# Fitting an antibody to a DUF4258 protein

A leucine in a loop of the target, an archaeal DUF4258 domain-containing protein, lies where the heavy and light chains of an antibody Fv meet. The antibody's loops spread from there over the neighbouring strands and helix. All structures and binding outcomes here are computed predictions, not measurements.

Target sequence: MKEIIYSKHAEERIKKRGLNKDLIEKTLELPDKVMNGKDGTLIAHKEIGTHLLRIIYKGERKYYLVITAYYTDRERYEVNE

Starting design: VH: EVQLQQSGPVLVKPGASVKISCKASGYNFTGYAMHWVRQSNGKSLEWIGRIVALNGETSYKHNFKDKASLTVDKSSSTAYMELHSLTSEDSAVYYCARGSFDYWGQGTTLTVSS VL: QAVVTQESALTTSPGETVTLTCRSSTGAAANSDDINWVQEKPDHLFTGLIAGTISRFPGVPARFSGSLIGDKAALTITGAQTEDEAIYFCALVLKRSLVFGGGTKLTVL

Backbone model:
Amino acid sequence: MKEIIYSKHAEERIKKRGLNKDLIEKTLELPDKVMNGKDGTLIAHKEIGTHLLRIIYKGERKYYLVITAYYTDRERYEVNE
Amino acid sequence: EVQLQQSGPVLVKPGASVKISCKASGYNFTGYAMHWVRQSNGKSLEWIGRIVALNGETSYKHNFKDKASLTVDKSSSTAYMELHSLTSEDSAVYYCARGSFDYWGQGTTLTVSS
Amino acid sequence: QAVVTQESALTTSPGETVTLTCRSSTGAAANSDDINWVQEKPDHLFTGLIAGTISRFPGVPARFSGSLIGDKAALTITGAQTEDEAIYFCALVLKRSLVFGGGTKLTVL
Repeated sequence: MKEIIYSKHAEERIKKRGLNKDLIEKTLELPDKVMNGKDGTLIAHKEIGTHLLRIIYKGERKYYLVITAYYTDRERYEVNE
Repeated sequence: EVQLQQSGPVLVKPGASVKISCKASGYNFTGYAMHWVRQSNGKSLEWIGRIVALNGETSYKHNFKDKASLTVDKSSSTAYMELHSLTSEDSAVYYCARGSFDYWGQGTTLTVSS
Repeated sequence: QAVVTQESALTTSPGETVTLTCRSSTGAAANSDDINWVQEKPDHLFTGLIAGTISRFPGVPARFSGSLIGDKAALTITGAQTEDEAIYFCALVLKRSLVFGGGTKLTVL
């Protein structure tokens, strides 16, 4: 299991958006989906309440680097499966 | 439609290793995590671990770290679980389940008998 | 570590409302937004019902709903039907592991 590190940008976004780091870390450990993002990033998805939690991160050899996270509507991403 | 088709029942002796397959169809296999779960006779479900199909990354429950090895073959949309050093306590029905546990395989009965 | 407890058995009748509960020994279920509910029908037929504590999967009948009640996660079947006779498991994410409850056998007579 890898360590989880947050970029300064991610820290600011998590605070601004009122996100829960424990939930982000649970999602990285037990995601529903993991897909490729832009610029070598990965995107983890998990259904949380009525929303979809999305986490944009990089998987380094010894750690995950969280770049940003946000909630979105579940319907937005079901069509693209 | 989403389907997870598991390999057939297995009967082996103690000490053996077995490899159970879970072939996925009807969805983007590479985009999902795959969980493995077992159900022992008279017991609740036990989570074994999960694998991220995109990159093969695994996470295991502590008591299964030396028991199970999870892999995927993206070209055939198939997940595998290898079970090592089997004992009679490993006799159970083993399931694969997609990311959020919405779809499950039909189960693979493993019997370890001397 | 944490034990997840469900009623071992419940009996209801067609048309009645029944609530199944899922409690963790640490209280984690009371604050969890990521509880899953799964149905097991005869011949080891497993199907997901609810993810994210409250969200039904596509195709799951509207009579199934998930919620939090006090210190428990709950699965409510409003207007139970005979085909709902099954075993129901909850799953709770704890730290670096996922823990299933012992399952509730629901009988519909």

Antibody residues carry the prefix H: (heavy) or L: (light), and target residues carry none. Numbering is sequential along each chain.

## 1. L to G at position H:54

If L is swapped to G at position H:54, in CDR-H2, predicted binding falls sharply. The leucine rests against the target strand at V34, M35 and N36, whereas glycine keeps no lasting contact. H:Y32 also loses its packing against E81. Nonpolar cover over this strand appears important, and the starting design stays.

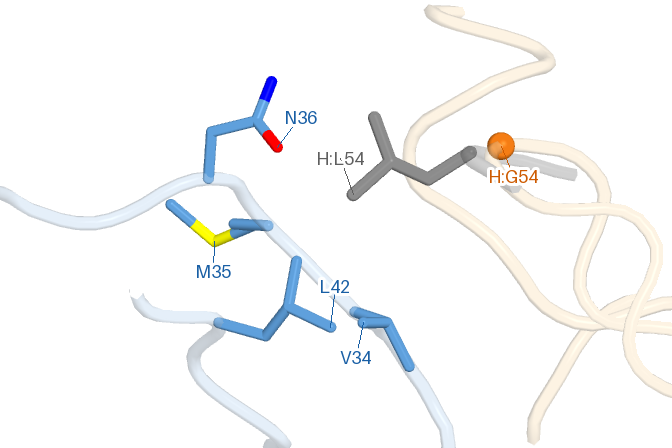
L to G at position H:54, with the old side chain gray, the new residue orange and target V34, M35, N36 and L42 blue. These views use one predicted model apiece and draw its polar contacts as dashes; the description keeps to bonds found in a majority of the models.

## 2. L to W at position H:54, A to N at position L:51

Against the best design so far, this variant ranks far lower for predicted binding. The leucine covered V34 to N36, and the framework alanine touched E47. The variant has no reliable placement on the target, so crowding by the larger side chains is only a guess, and neither swap can be singled out.

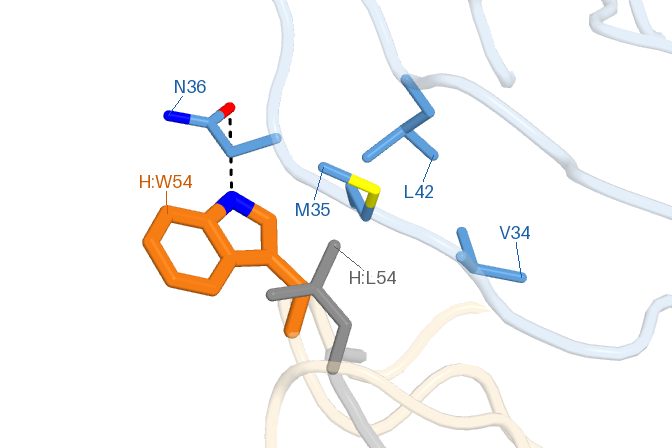
L to W at position H:54, beside target V34, M35, N36 and L42.

## 3. Y to I at position H:32, S to D at position H:100

These swaps, in CDR-H1 and CDR-H3, are predicted to make a much poorer binder. No dependable complex emerges, but the old contacts suggest possible costs. Isoleucine lacks the ring that lay against K33 and E81 and the hydroxyl for bonding to E81. Aspartate would put a negative charge where serine touched the acidic D32.

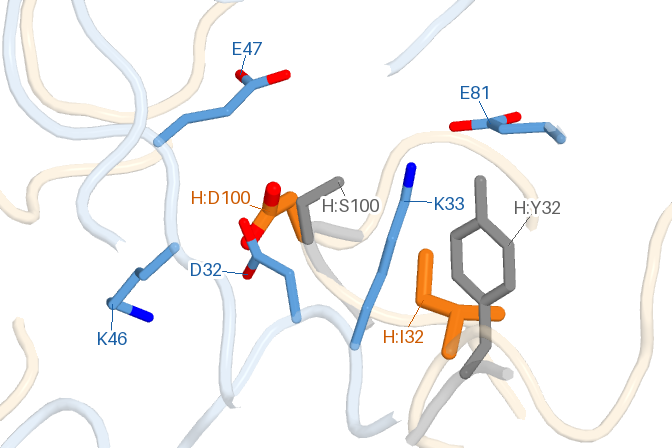
Y to I at position H:32 and S to D at position H:100, overlaid on the earlier pose near target D32, K33 and E81.

## 4. L to D at position H:54

Relative to the best design so far, the aspartate variant is expected to bind far worse. Its position on the target is uncertain. Aspartate is branched like leucine but charged, and shedding its water beside V34 and M35 is probably costly. Together with glycine and tryptophan, it suggests that this site prefers a medium-sized nonpolar side chain.

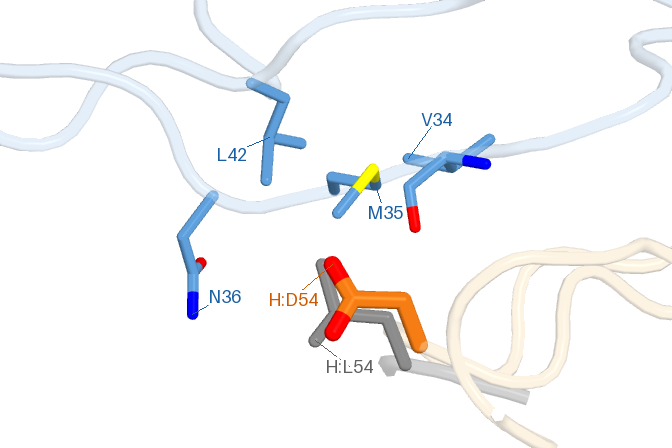
L to D at position H:54, overlaid on the earlier pose near target V34, M35 and N36.

## 5. G to N at position H:31

If G becomes N at position H:31, in CDR-H1, predicted binding rises. Asparagine keeps glycine's main-chain hydrogen bond with V34 and adds side-chain contact with M35. That added surface seems to outweigh the loss of the bond from H:R50 to the backbone of target L28. This variant becomes the best design so far.

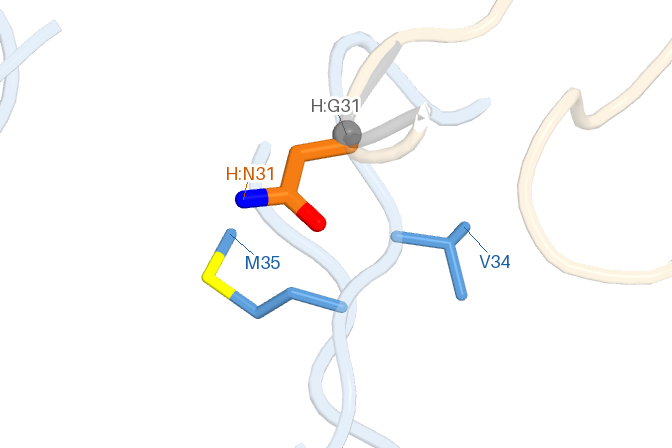
G to N at position H:31, beside target V34 and M35.

## 6. A to M at position H:33

Compared with the best design so far, this CDR-H1 variant ranks far lower in predicted binding. Methionine retains alanine's main-chain bond with D32 and adds packing against P31 and D32, so the contacts do not explain the drop. A long side chain may fit poorly where the backbones come so close.

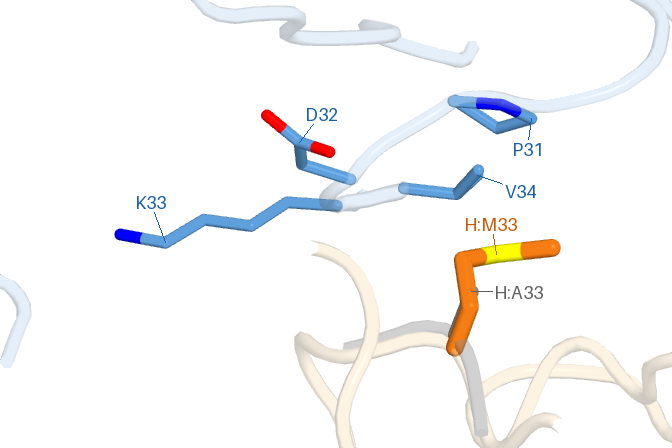
A to M at position H:33, beside target P31, D32, K33 and V34.

## 7. H to N at position H:35

Asparagine at this CDR-H1 position gives a poorer predicted binder. Histidine only grazes target L30 and P31, and asparagine makes no stable contact. Nearby, H:R50 gains contact with L30 and H:S59 bonds to the E29 backbone, while L:V93 leaves L30 and H:S100 leaves D32. The histidine may matter mainly by holding its neighbours in place.

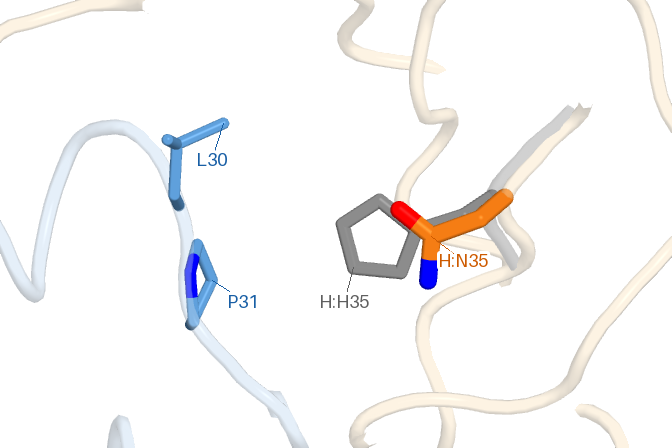
H to N at position H:35, beside target L30 and P31.

## 8. A to R at position H:33, V to W at position H:52

Relative to the best design so far, this pair is predicted to bind much worse. Alanine bonded through its backbone to D32, and the CDR-H2 valine lay against V34. No trustworthy arrangement is found for the variant. Both replacements are much larger, and either could push the antibody off the strand.

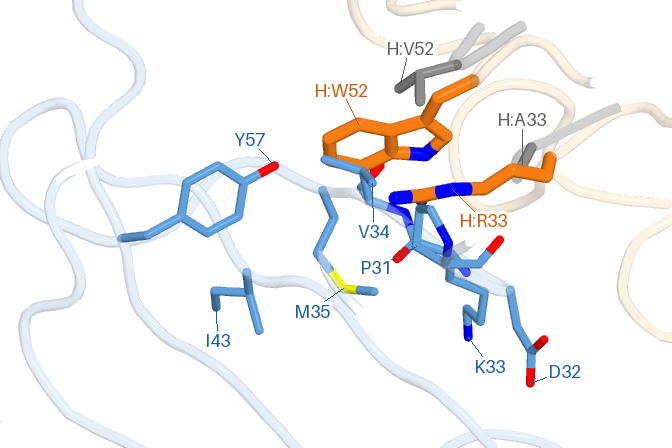
A to R at position H:33 and V to W at position H:52, overlaid on the earlier pose along target P31 to M35.

## 9. S to Y at position H:100, D to Q at position L:34

If both swaps are made, predicted binding stays about level. Tyrosine keeps serine's contact with D32, adds a backbone hydrogen bond to it and reaches K33 and E47. In CDR-L1, glutamine trades aspartate's contact with K46 for target L23 and I48. The wider footprint brings no clear gain, and neither swap is kept.

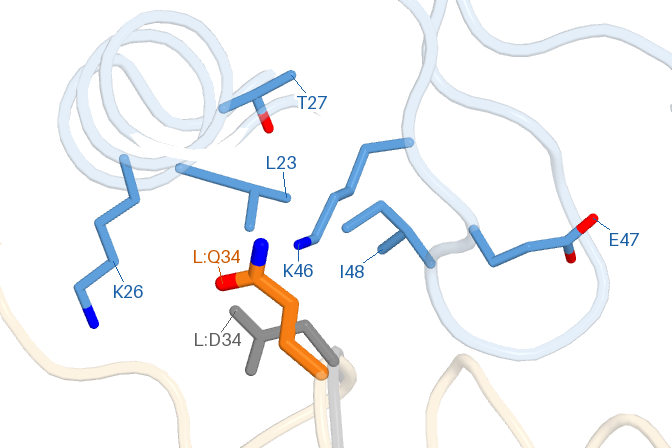
D to Q at position L:34, beside target L23, K46 and I48.

## 10. G to V at position L:52, R to F at position L:96

Set against the best design so far, this variant ranks lower for predicted binding. In CDR-L2, valine touches K46 and I48 but forfeits glycine's main-chain bond with G49, and L:D33 loses its own bond there. In CDR-L3, phenylalanine still meets M1 and E29 but lacks arginine's salt bridge to E25.

A new salt bridge from L:D34 to K46 apparently does not compensate. Disturbed backbone pairing at G49 is a plausible cause, though the swaps are not tested separately.

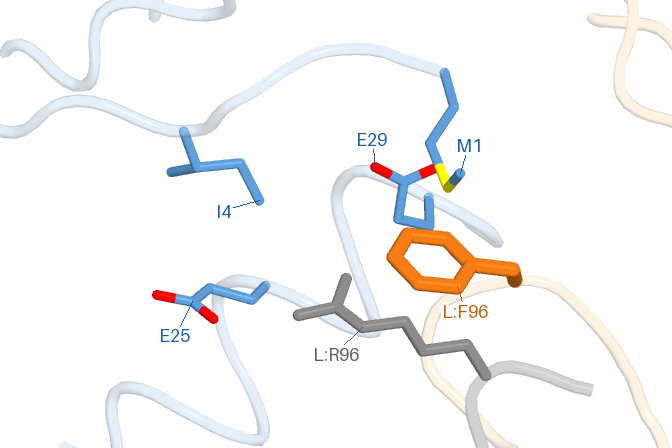
R to F at position L:96, beside target M1, E25 and E29.

## 11. N to K at position H:31, S to R at position H:100

With these basic residues, the binder is predicted to be on par with the best design so far. Lysine reproduces asparagine's contacts with V34 and M35. Arginine stays against D32, bonds to it through the backbone, touches V79 and forms a salt bridge with E47. Elsewhere, H:R50 regains its bond to target L28 while L:R56 loses its bond to R74. Gains and losses may cancel, and the swaps are dropped.

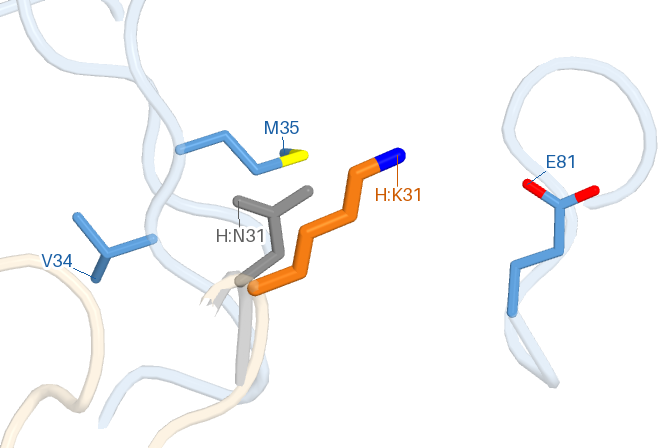
N to K at position H:31, beside target V34, M35 and E81.

## 12. S to D at position H:59, R to Y at position H:98

Next to the best design so far, this variant is expected to bind far worse. Its geometry cannot be placed with confidence. The CDR-H2 serine hydrogen-bonded to E29, which aspartate would tend to repel. The CDR-H3 arginine only brushed E81, but may contribute helpful charge or support its loop. Either swap could be responsible.

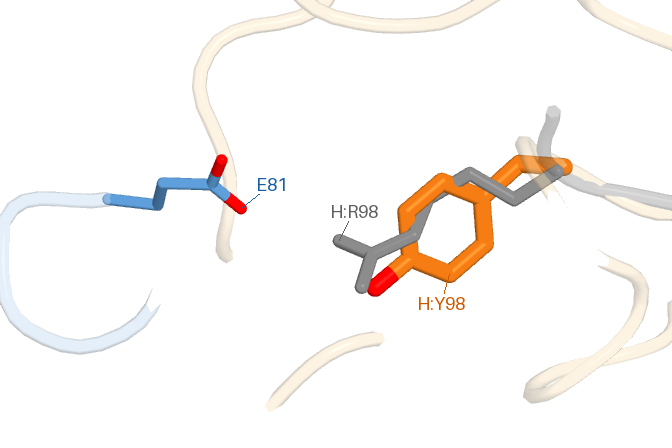
R to Y at position H:98, overlaid on the earlier pose near target E81.

## 13. A to T at position H:33, I to L at position L:54

If these swaps are applied, predicted binding goes up. Threonine preserves the main-chain bond with D32 and adds a hydrogen bond to the backbone of P31. In CDR-L2, leucine lies against G49 and T50 as isoleucine did. A compact hydroxyl-bearing side chain plausibly suits a site that disfavors methionine, but the gain belongs to the pair. Both swaps join H:N31 in the best design so far.

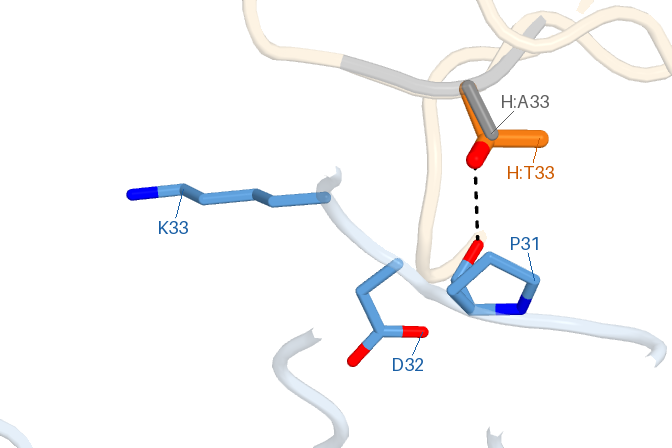
A to T at position H:33, beside target P31, D32 and K33.

## 14. R to W at position L:96

Benchmarked against the best design so far, the tryptophan variant ranks about equally for predicted binding. It gives up the salt bridge to E25, keeps contact with E29 and extends to M1. Nonpolar packing may replace what the ion pair provided. Arginine is retained.

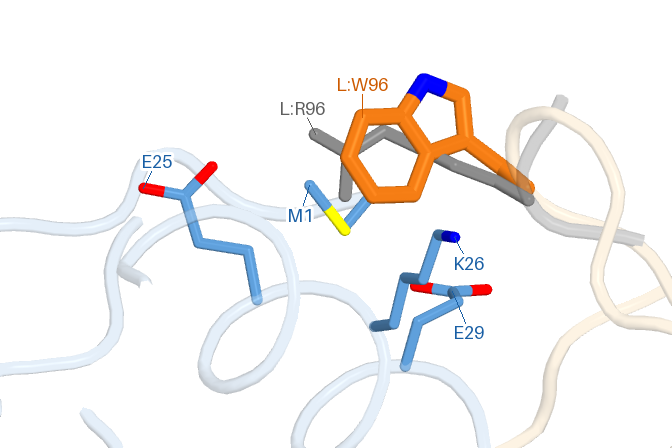
R to W at position L:96, beside target M1, E25, K26 and E29.

## 15. S to T at position H:100, D to H at position L:33

These swaps give a binder predicted to roughly match the best design so far. Threonine touches D32 as serine did. In CDR-L1, histidine keeps the main-chain bond with G49 and adds packing against I48 and G49, while L:R96 loses its salt bridge to E25. The backbone at L:33 may matter more than its side chain. Neither swap is carried forward.

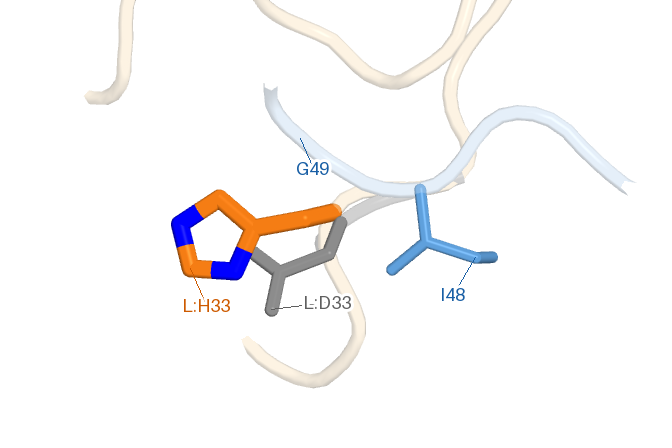
D to H at position L:33, beside target I48 and G49.

## 16. S to R at position H:59, R to N at position L:96

Relative to the best design so far, this variant is expected to bind about the same. H:R59 replaces serine's hydrogen bond to E29 with a salt bridge and also bonds to Y64. L:N96 loses the E25 salt bridge and only skims M1 and E29. One swap may offset the other, and neither is kept.

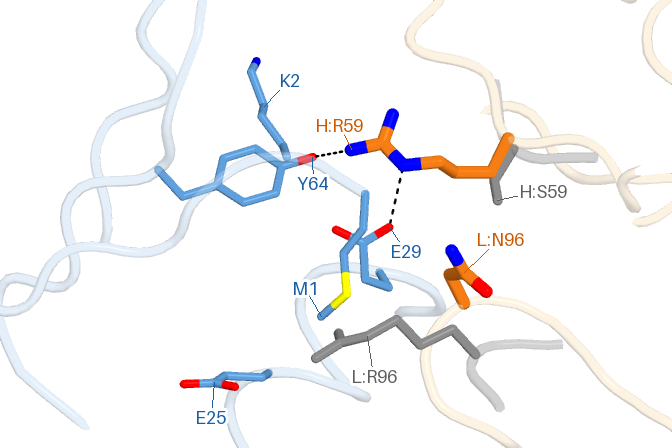
R to N at position L:96 and S to R at position H:59, beside target M1, E25, E29 and Y64.

## What the target wants from a binder

The best design overall is variant 13, which carries G to N at position H:31, A to T at position H:33 and I to L at position L:54. Its predicted binding is far better than that of the starting design, and its interface is modelled with confidence.

Final design: VH: EVQLQQSGPVLVKPGASVKISCKASGYNFTNYTMHWVRQSNGKSLEWIGRIVALNGETSYKHNFKDKASLTVDKSSSTAYMELHSLTSEDSAVYYCARGSFDYWGQGTTLTVSS VL: QAVVTQESALTTSPGETVTLTCRSSTGAAANSDDINWVQEKPDHLFTGLIAGTLSRFPGVPARFSGSLIGDKAALTITGAQTEDEAIYFCALVLKRSLVFGGGTKLTVL

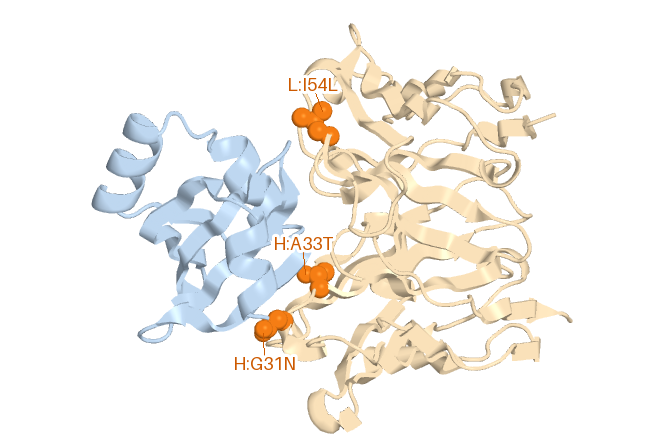
The final complex, with the target pale blue, the binder pale orange and the side chains that differ from the start as orange spheres.

The predictions favor close backbone pairing: H:31 and H:33 with target V34 and D32, and L:33 and L:G52 with G49. They favor a side chain that reaches M35 at H:31, such as asparagine, a compact one such as threonine at H:33, and a medium-sized nonpolar leucine at H:54. The best design also keeps aromatic H:Y32 against K33 and E81, H:V52 against V34, H:W47 and L:V93 around target L30, histidine at H:35, and a hydrogen-bond donor for E29 at H:59.

Positions H:100 and L:96 accept varied side chains without a clear predicted gain. The predictions disfavor glycine or aspartate at H:54, a long side chain at H:33 and asparagine at H:35. Less certainly, since the evidence comes from paired swaps, they also disfavor extra bulk at H:52, H:54 or L:52, and acidic residues facing D32 or E29.